# Tuning a minibinder against a mycobacterial protein

The starting design is an 89-residue, four-helix minibinder that rests mainly its third and fourth helices on the target, a restriction endonuclease type II-like domain-containing protein from Mycobacterium.

Target: MQAVIAEHTGARGLVRLRAVLPLIDGGAESPQETWTRLVLIDAGLPKPQTQIRVFDDYGDFVARIDLGYEQLRVGVEYDGPQHWTDPAQRARDIERSTALLDLGWTIIRVTSELLWYRRGTFVGRVDAAMRAAGWRP

Starting binder: MSEEEEERIQRLVEDAMIGGPEGENPVEEVKDLSPEEKRVFRYKAALAAIGLVKELIEEAEEEGNEDRAEELKRLLEWLEKQAEKFASQ

This is the structural model for those sequences.
């Protein structure tokens, strides 16, 4: 006996929700974080941790990561499709990413398009990063 | 809002709940709705999504998938807030 995800109504349910959830969102609170966790769990990956705080070797705060796996140093961060930043904000983002990379983190950036319409690509990137960091299913 | 307009919105919600199997969705039609029509669409869509999510929660619990059930319950809470938000002005 075995659970075959592809044969369950539940797998089709996530496809139907994918189509409608973005059309419902008209406010400040977004289901994007919950949806991301569902997508990863549904793919068989561990439930991600949230709001991970990263400190450098001197104990100074470096960054807060939206979702990820702290022990593996794999993170997931949202990047909105209409997200526009001035040059100063981009420079800070680059500095933050560089600091995280220097500390051994792999950060997978996810856009609304990737999350809602190309979730297999998103999952593949997270899975690959976790396996490269030593994770085994 | 006229009865004809409400029926159009209901059909659009039904299309959104069906047309997602491989990426079709009525983004362009929804984008063209008036503010009042969008509110009614979001309300009806939230109610439809609530029904689906409740079914998915039952399935996850029957399978013993606690993490999936927990996240679906978080999604249900968000949807219930949306339905309440869009039920009135």
């Amino acid at each position: 006996m075995q659970a075959v995800i592809a044969e369950h109504t539940g797998a089709r349910g996530l496809v139907r929700l994918r189509a409608v959830l973005p059309l419902i969102d008209g406010g400040a609170e977004s289901p994007q974080e919950t949806w991301t966790r569902l997508v990863l769990i549904d793919a068989g990956l561990p439930k991600p941790q949230t709001q991970i705080r990263v400190f450098d070797d001197y104990g100074d705060f470096v960054a807060r990561i939206d979702l990820g796996y702290e022990q593996l140093r794999v993170g997931v961060e949202y990047d909105g499709p209409q997200h526009w930043t001035d040059p100063a904000q981009r420079a800070r983002d680059i500095e933050r990413s560089t600091a995280l990379l220097d500390l051994g983190w792999t950060i997978i950036r996810v856009t609304s398009e990737l999350l809602w319409y190309r979730r297999g690509t998103f999952v593949g990137r997270v899975d690959a990063a976790m396996r490269a960091a030593g994770w085994r299913p | 809002m006229s009865e004809e307009e409400e029926e159009r919105i209901q059909r659009l919600v039904e299309d959104a709940m069906i047309g997602g199997p491989e990426g079709e969705n009525p983004v362009e039609e929804v984008k063209d709705l008036s503010p009042e029509e969008k509110r009614v669409f979001r309300y009806k869509a939230a109610l439809a999504a609530i029904g689906l999510v409740k079914e998915l929660i039952e399935e996850a619990e029957e399978e013993g998938n606690e993490d999936r059930a927990e996240e679906l319950k978080r999604l249900l809470e968000w949807l219930e807030k949306q339905a309440e938000k869009f039920a009135s002005q």

The third helix covers a hydrophobic patch formed by the target's Leu17, Leu23 and Ile24. The fourth lays Trp78 against a target loop and forms salt bridges with the target's Arg37, Asp42 and Lys47.

Every structure and outcome here is computed, with nothing measured at the bench. Each round mutates the working design, the best binder so far, and only improvements carry forward.

## Round 1: valine 27 to proline

The binder's Val27 leans on target Leu23. Does proline make the binder stick better?

Prediction: No, binding stays roughly where it was. Pro27 has no lasting contact, and binder Met17 loses its backbone hydrogen bond to target Arg16, so both interactions seem dispensable.

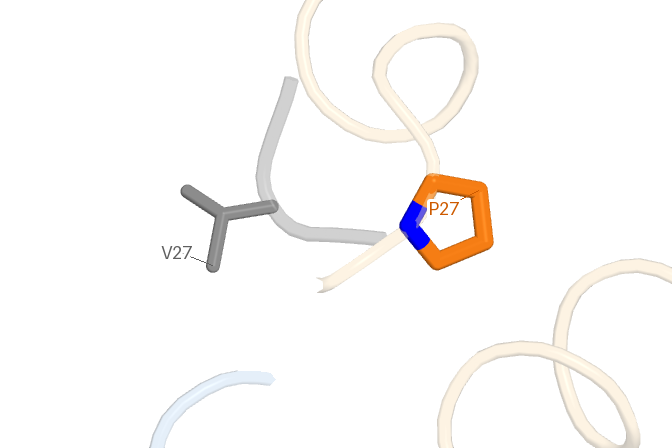
Valine 27 to proline, with the old binder laid onto the new pose, the old side chain gray and the new orange; target residues, otherwise blue, are too distant to draw. Only one of the repeated predictions is pictured each time, with dashes for its possible hydrogen bonds; a bond that most other predictions lack is treated as absent in the text.

## Round 2: alanine 45 to glycine, arginine 68 to histidine

Binder Ala45 touches target Ile24, while Arg68 bonds to the target's Gly10 backbone and pairs with its Asp42. What should these mutations do to binding?

Prediction: Probably weaken it. Gly45 only grazes Ile24, and His68 meets target Ile41 and Asp42 without a salt bridge. Either loss could matter, as could glycine loosening the helix.

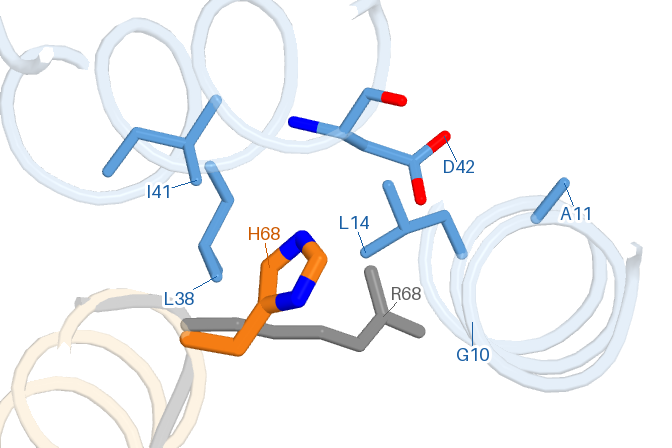
Arginine 68 to histidine, with target Gly10, Ile41 and Asp42.

## Round 3: arginine 74 to lysine

The binder's Arg74 sits near another positive charge, target Arg37. Is lysine a downgrade?

Prediction: No, essentially a lateral move. Lys74 lies near the target's Arg37 and Lys47, so any repulsion presumably persists.

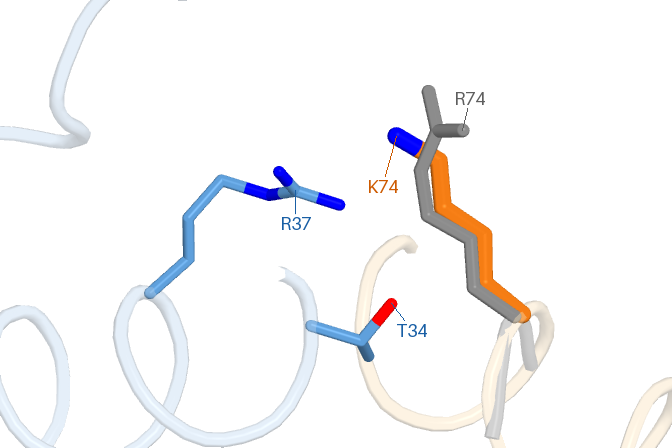
Arginine 74 to lysine, beside target Thr34 and Arg37.

## Round 4: glycine 20 to valine, leucine 72 to glutamine

Binder Gly20 makes a backbone hydrogen bond to target Arg18, and Leu72 rests against target Leu38. Do these mutations tighten the grip?

Prediction: No, it stays about the same. Both contacts survive, which may explain the tolerance. New target contacts from binder Pro21 and Glu22 bring no evident benefit.

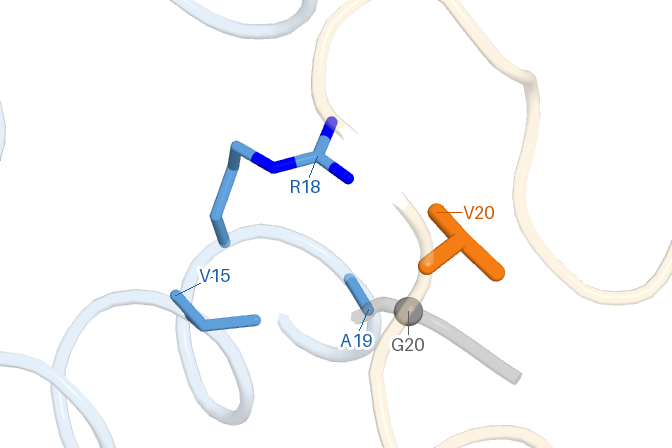
Glycine 20 to valine, near target Val15, Arg18 and Ala19.

## Round 5: valine 27 to arginine

Binder Val27 contacts only Leu23 on the target. How should arginine affect binding strength?

Prediction: It probably strengthens binding, and this becomes the working design. Arg27 keeps Leu23 and also reaches target Tyr117. Its length is the likely advantage, letting one side chain lie against both.

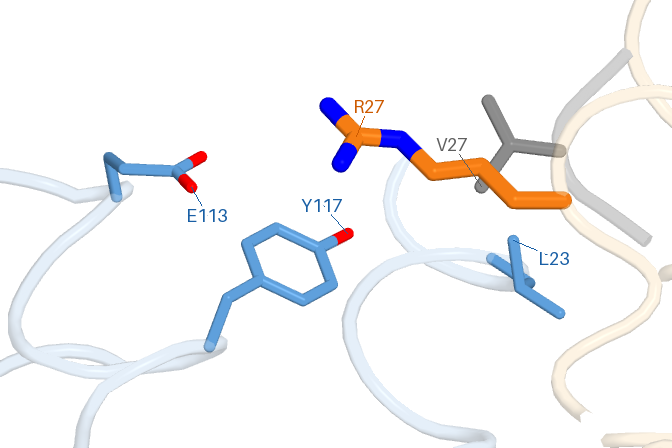
Valine 27 to arginine, with target Leu23, Glu113 and Tyr117.

## Round 6: phenylalanine 41 to tryptophan, glutamate 71 to histidine

Binder Phe41 covers target Leu23, while Glu71 touches the target's Leu38 and pairs with its Arg37 and Lys47. Is this variant a downgrade?

Prediction: Yes, a large one. No reliable bound arrangement emerges, so new contacts cannot be read. Crowding by tryptophan or a poorly fitting histidine could be responsible.

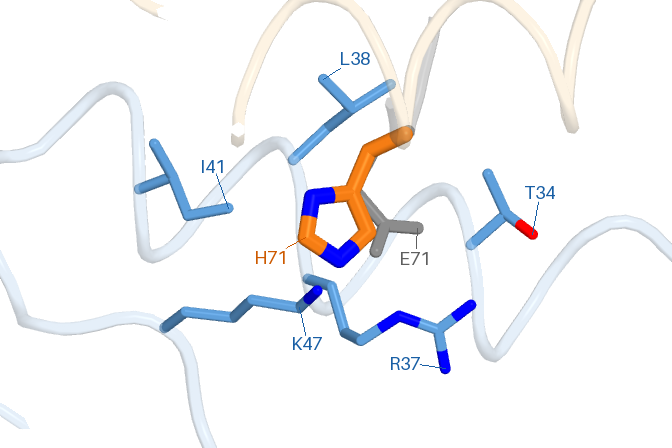
Glutamate 71 to histidine, laid onto the earlier design's pose near target Arg37, Leu38 and Lys47.

## Round 7: alanine 49 to valine, glutamate 71 to tryptophan

Binder Ala49 brushes the target's Leu17, Val20 and Ile24, and Glu71 bridges target Arg37 and Lys47. Do larger side chains stick better?

Prediction: No, binding gets far worse. The binder again lacks a trustworthy placement. Extra bulk at either site may stop the helices from seating, but the two effects cannot be separated.

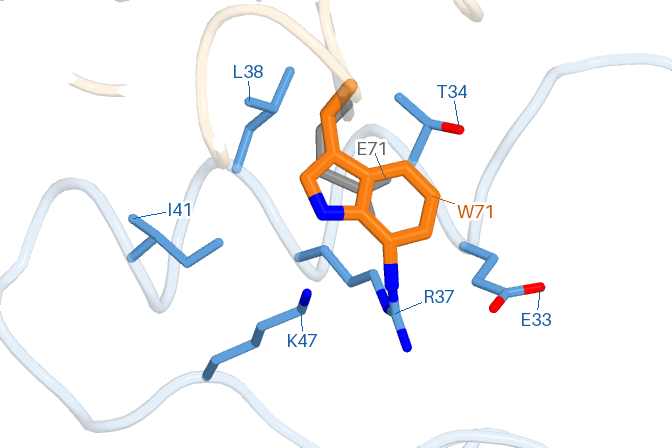
Glutamate 71 to tryptophan, among target Arg37, Leu38 and Lys47.

## Round 8: alanine 46 to serine, valine 53 to threonine, glutamate 71 to aspartate

Binder Ala46 and Val53 meet target Ile24 and Leu17 respectively, and Glu71 holds its two salt bridges. What effect should this trio have?

Prediction: Probably none. Ser46 and Thr53 loosen their contacts, while Asp71 keeps the bridge to target Arg37, loses Lys47 and touches Thr34. These modest changes in size may be easy to accommodate.

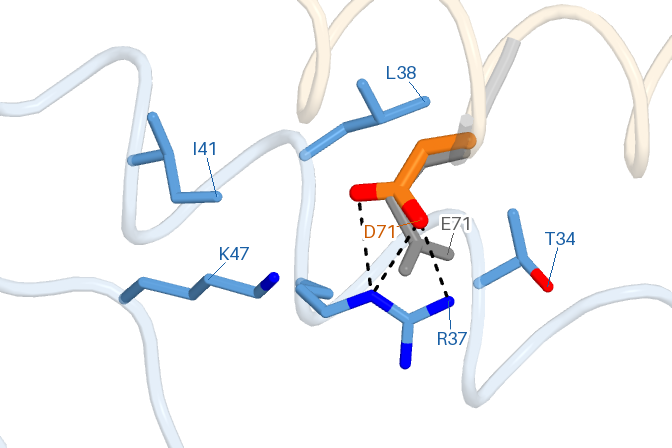
Glutamate 71 to aspartate, with target Thr34, Arg37 and Leu38.

## Round 9: alanine 16 to serine, arginine 68 to leucine

Binder Ala16 touches target Val20, and Arg68 pairs with target Asp42. Is replacing them a step down?

Prediction: No, a step sideways. Ser16 only skims the target, and Leu68 settles against target Leu38. Hydrophobic contact may compensate for the lost salt bridge.

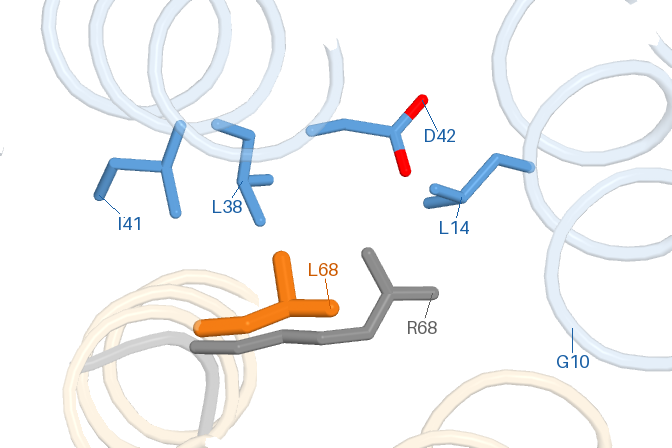
Arginine 68 to leucine, near target Leu38, Ile41 and Asp42.

## Round 10: arginine 68 to lysine, leucine 75 to isoleucine

Binder Arg68 bridges to target Asp42, and Leu75 rests on target Leu21. Do these mutations help the binder hold on?

Prediction: Yes, binding improves, and both join the working design. Lys68 keeps the bridge and adds target Leu38, while Ile75 touches the target's Leu17, Leu21, Thr34 and Trp35. Isoleucine branches nearer the backbone and may fit this surface better, though neither mutation can claim the gain alone.

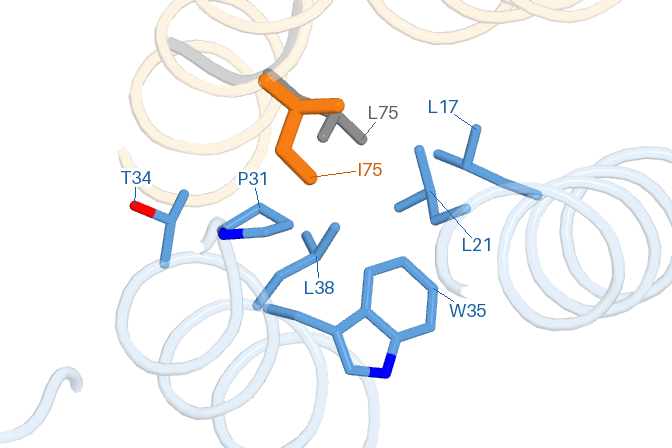
Leucine 75 to isoleucine, among target Leu17, Leu21, Thr34 and Trp35.

## Round 11: methionine 17 to leucine

Binder Met17 touches the target's Val20 and makes a backbone hydrogen bond to its Arg16. What should leucine do to binding?

Prediction: Probably nothing. Leu17 preserves both interactions, as seems reasonable for a similarly sized hydrophobic residue.

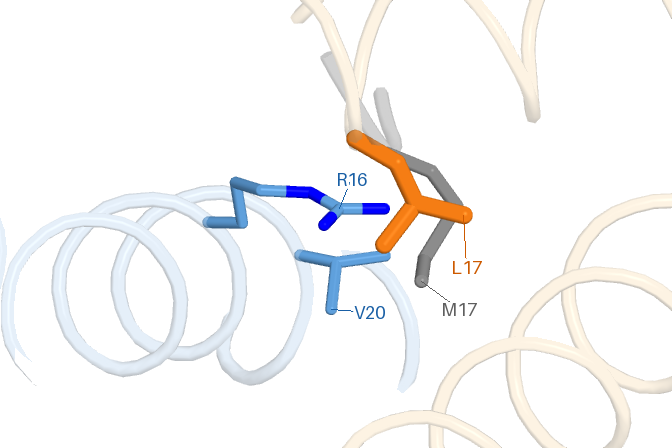
Methionine 17 to leucine, beside target Arg16 and Val20.

## Round 12: arginine 74 to glutamate, lysine 81 to arginine, lysine 85 to arginine

Binder Arg74 touches the target's Thr34, close to its positive Arg37. Lys81 and Lys85 just reach target Glu29 and Ala28 respectively. Is this combination a downgrade?

Prediction: No, an upgrade, and all three carry forward. Glu74 hydrogen-bonds to Thr34 and forms a salt bridge with Arg37, Arg81 pairs with Glu29, and Arg85 stays peripheral. Turning repulsion into attraction plausibly helps, though the Arg81 bridge may contribute too.

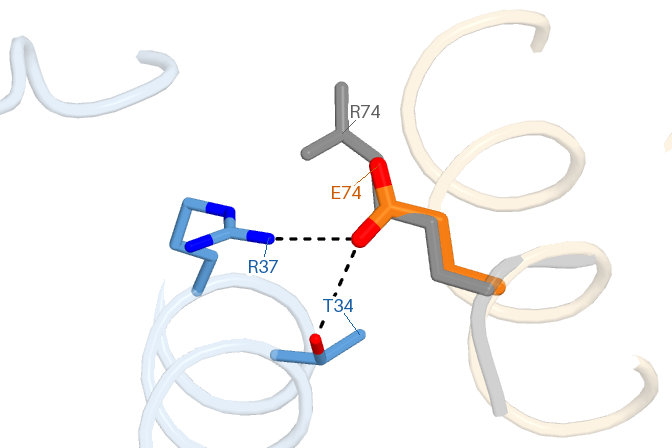
Arginine 74 to glutamate, with target Thr34 and Arg37.

## Round 13: glutamate 74 to glutamine, isoleucine 75 to leucine, phenylalanine 86 to methionine

Binder Glu74 engages target Thr34 and Arg37, Ile75 touches target Leu21 and Thr34, and Phe86 grazes target Ile24 and Gly26. Does this variant stick better?

Prediction: No, binding worsens. Gln74 has only a hydrogen bond to Arg37, Leu75 retains only Leu21, and Met86 remains marginal. Losing the charge pair and the Thr34 contacts is a likely cause, with no single mutation isolated.

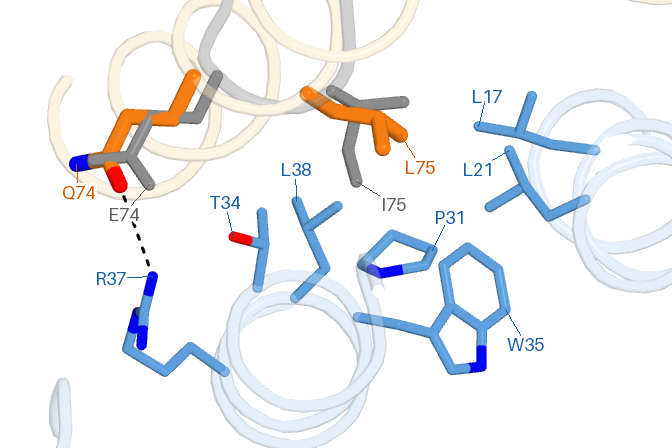
Isoleucine 75 to leucine and glutamate 74 to glutamine, near target Leu21, Thr34 and Arg37.

## Round 14: methionine 17 to leucine

In the current working design, Met17 still contacts target Arg16 and Val20. What should leucine change in this setting?

Prediction: Probably nothing. Both contacts persist, again suggesting that the two side chains are interchangeable here.

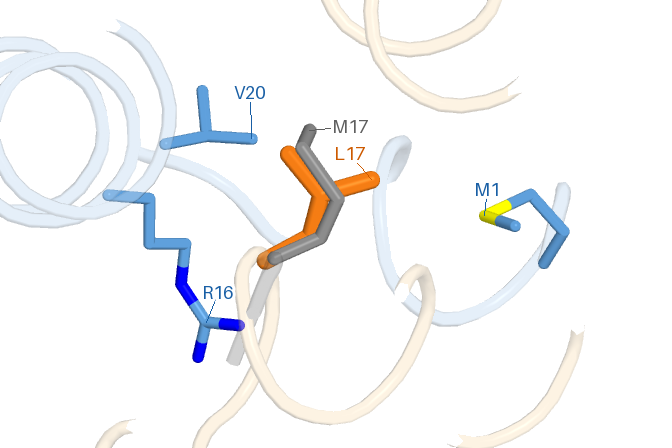
Methionine 17 to leucine, with target Met1, Arg16 and Val20.

## Round 15: methionine 17 to leucine, glutamate 71 to alanine, lysine 73 to arginine

Binder Met17 meets target Arg16 and Val20, while Glu71 pairs with the target's Arg37 and touches its Leu38 and Ile41. Lys73 has no consistent target partner. Is the triple mutant a downgrade?

Prediction: No, it is about level. Leu17 keeps its contacts, Arg73 gains none, and Ala71 retains only Leu38. The lost bridge may be expendable because binder Glu74 also pairs with Arg37.

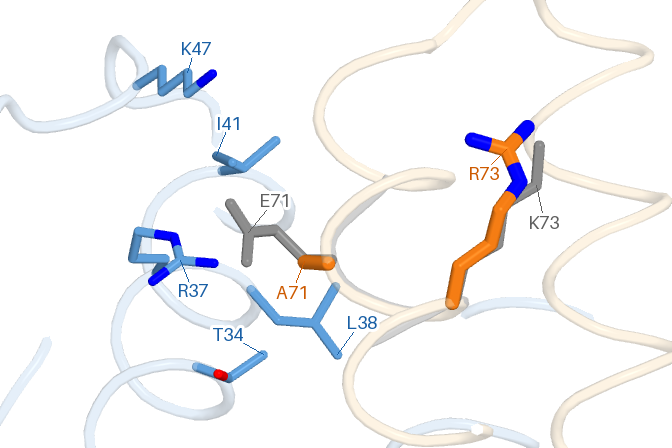
Glutamate 71 to alanine and lysine 73 to arginine, with target Arg37, Leu38 and Ile41.

## Round 16: glutamate 71 to alanine

Binder Glu71 lies against target Arg37, Leu38 and Ile41. Does alanine alone improve binding?

Prediction: No, binding hardly moves. Ala71 touches only Leu38, so this salt bridge appears unnecessary in the working design. The losses in rounds 6 and 7 may instead reflect bulk or the accompanying mutations, although those variants also lack Glu74.

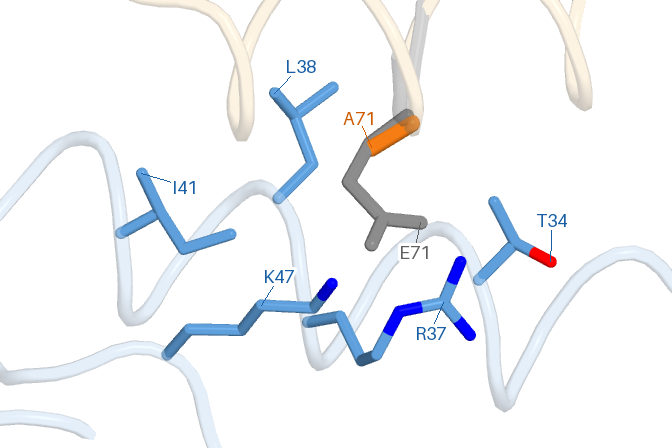
Glutamate 71 to alanine, beside target Arg37, Leu38 and Ile41.

## Round 17: methionine 17 to leucine, isoleucine 18 to alanine, glutamate 71 to alanine

Binder Met17 contacts target Arg16 and Val20, Ile18 brushes that same arginine, and Glu71 bridges to target Arg37. What should happen to binding strength?

Prediction: Probably nothing. Leu17 behaves as before, Ala18 grazes target Arg12, and Ala71 keeps target Leu38. Ile18 seems to offer the interface little.

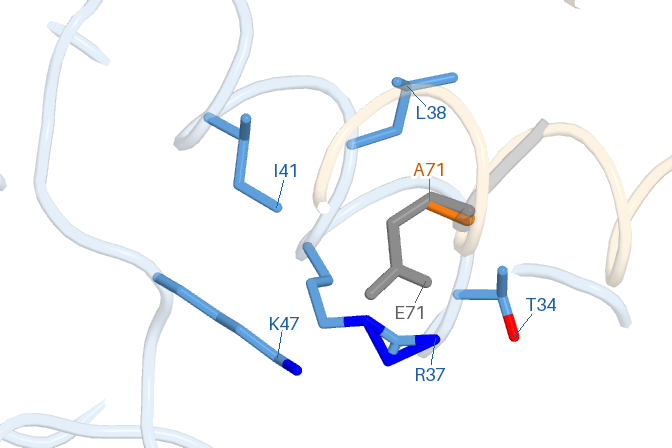
Glutamate 71 to alanine, near target Thr34, Arg37 and Leu38.

## Round 18: leucine 72 to histidine, glutamate 74 to methionine, arginine 85 to histidine

Binder Leu72 rests on target Leu38, Glu74 bonds to target Thr34 and Arg37, and Arg85 skims the target loop around Ala28. Is this set a downgrade?

Prediction: Yes, a steep one. His72 still meets Leu38, Met74 touches Thr34 without either polar bond, and His85 has no stable contact. Losing glutamate's bonds probably hurts, consistent with round 13, but the histidines may share the blame.

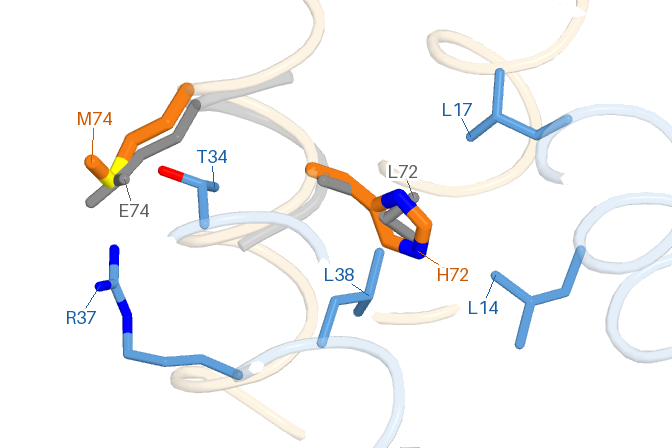
Leucine 72 to histidine and glutamate 74 to methionine, with target Thr34, Arg37 and Leu38.

## The resulting design

The best design comes from round 12 and is predicted to bind far better than the start. Its new residues are Arg27, Lys68, Glu74, Ile75, Arg81 and Arg85.

Final binder: MSEEEEERIQRLVEDAMIGGPEGENPREEVKDLSPEEKRVFRYKAALAAIGLVKELIEEAEEEGNEDKAEELKEILEWLERQAERFASQ

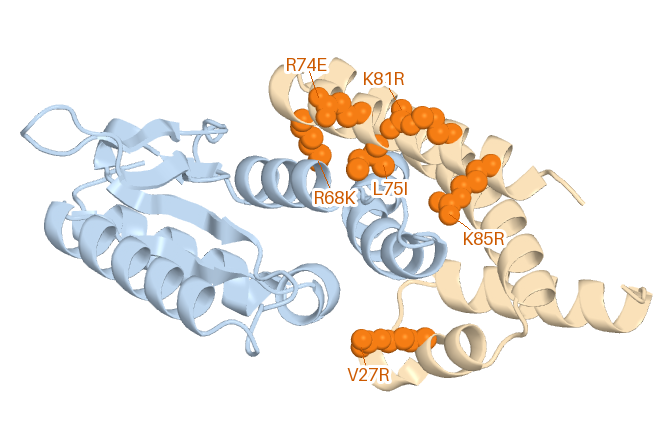
The final complex, with the target pale blue, the binder pale orange and side chains that differ from the start as orange spheres.

## What this target wants

The predictions favor a hydrophobic center edged with complementary charges. The binder's Phe41, Ala45, Leu52, Val53, Trp78 and Leu79 cover the target's Leu17, Leu21, Leu23 and Ile24. Binder Trp78 is broadly engaged, though never tested by mutation. Isoleucine at binder position 75 appears preferable to leucine, reaching target Thr34 as well as Leu21.

Around that center, the favored binder has a long Arg27 reaching target Tyr117 and, in the final model, Glu113. Its Glu74 faces target Arg37, while its positive Lys68 and Arg81 face target Asp42 and Glu29. Only the benefit of Arg27 is shown in isolation.

The predictions argue against removing the negative charge at binder position 74, adding bulk at 41, 49 or 71, and combining glycine at 45 with histidine at 68, although each warning comes from grouped mutations. They tolerate leucine at 17 and a smaller side chain at 71.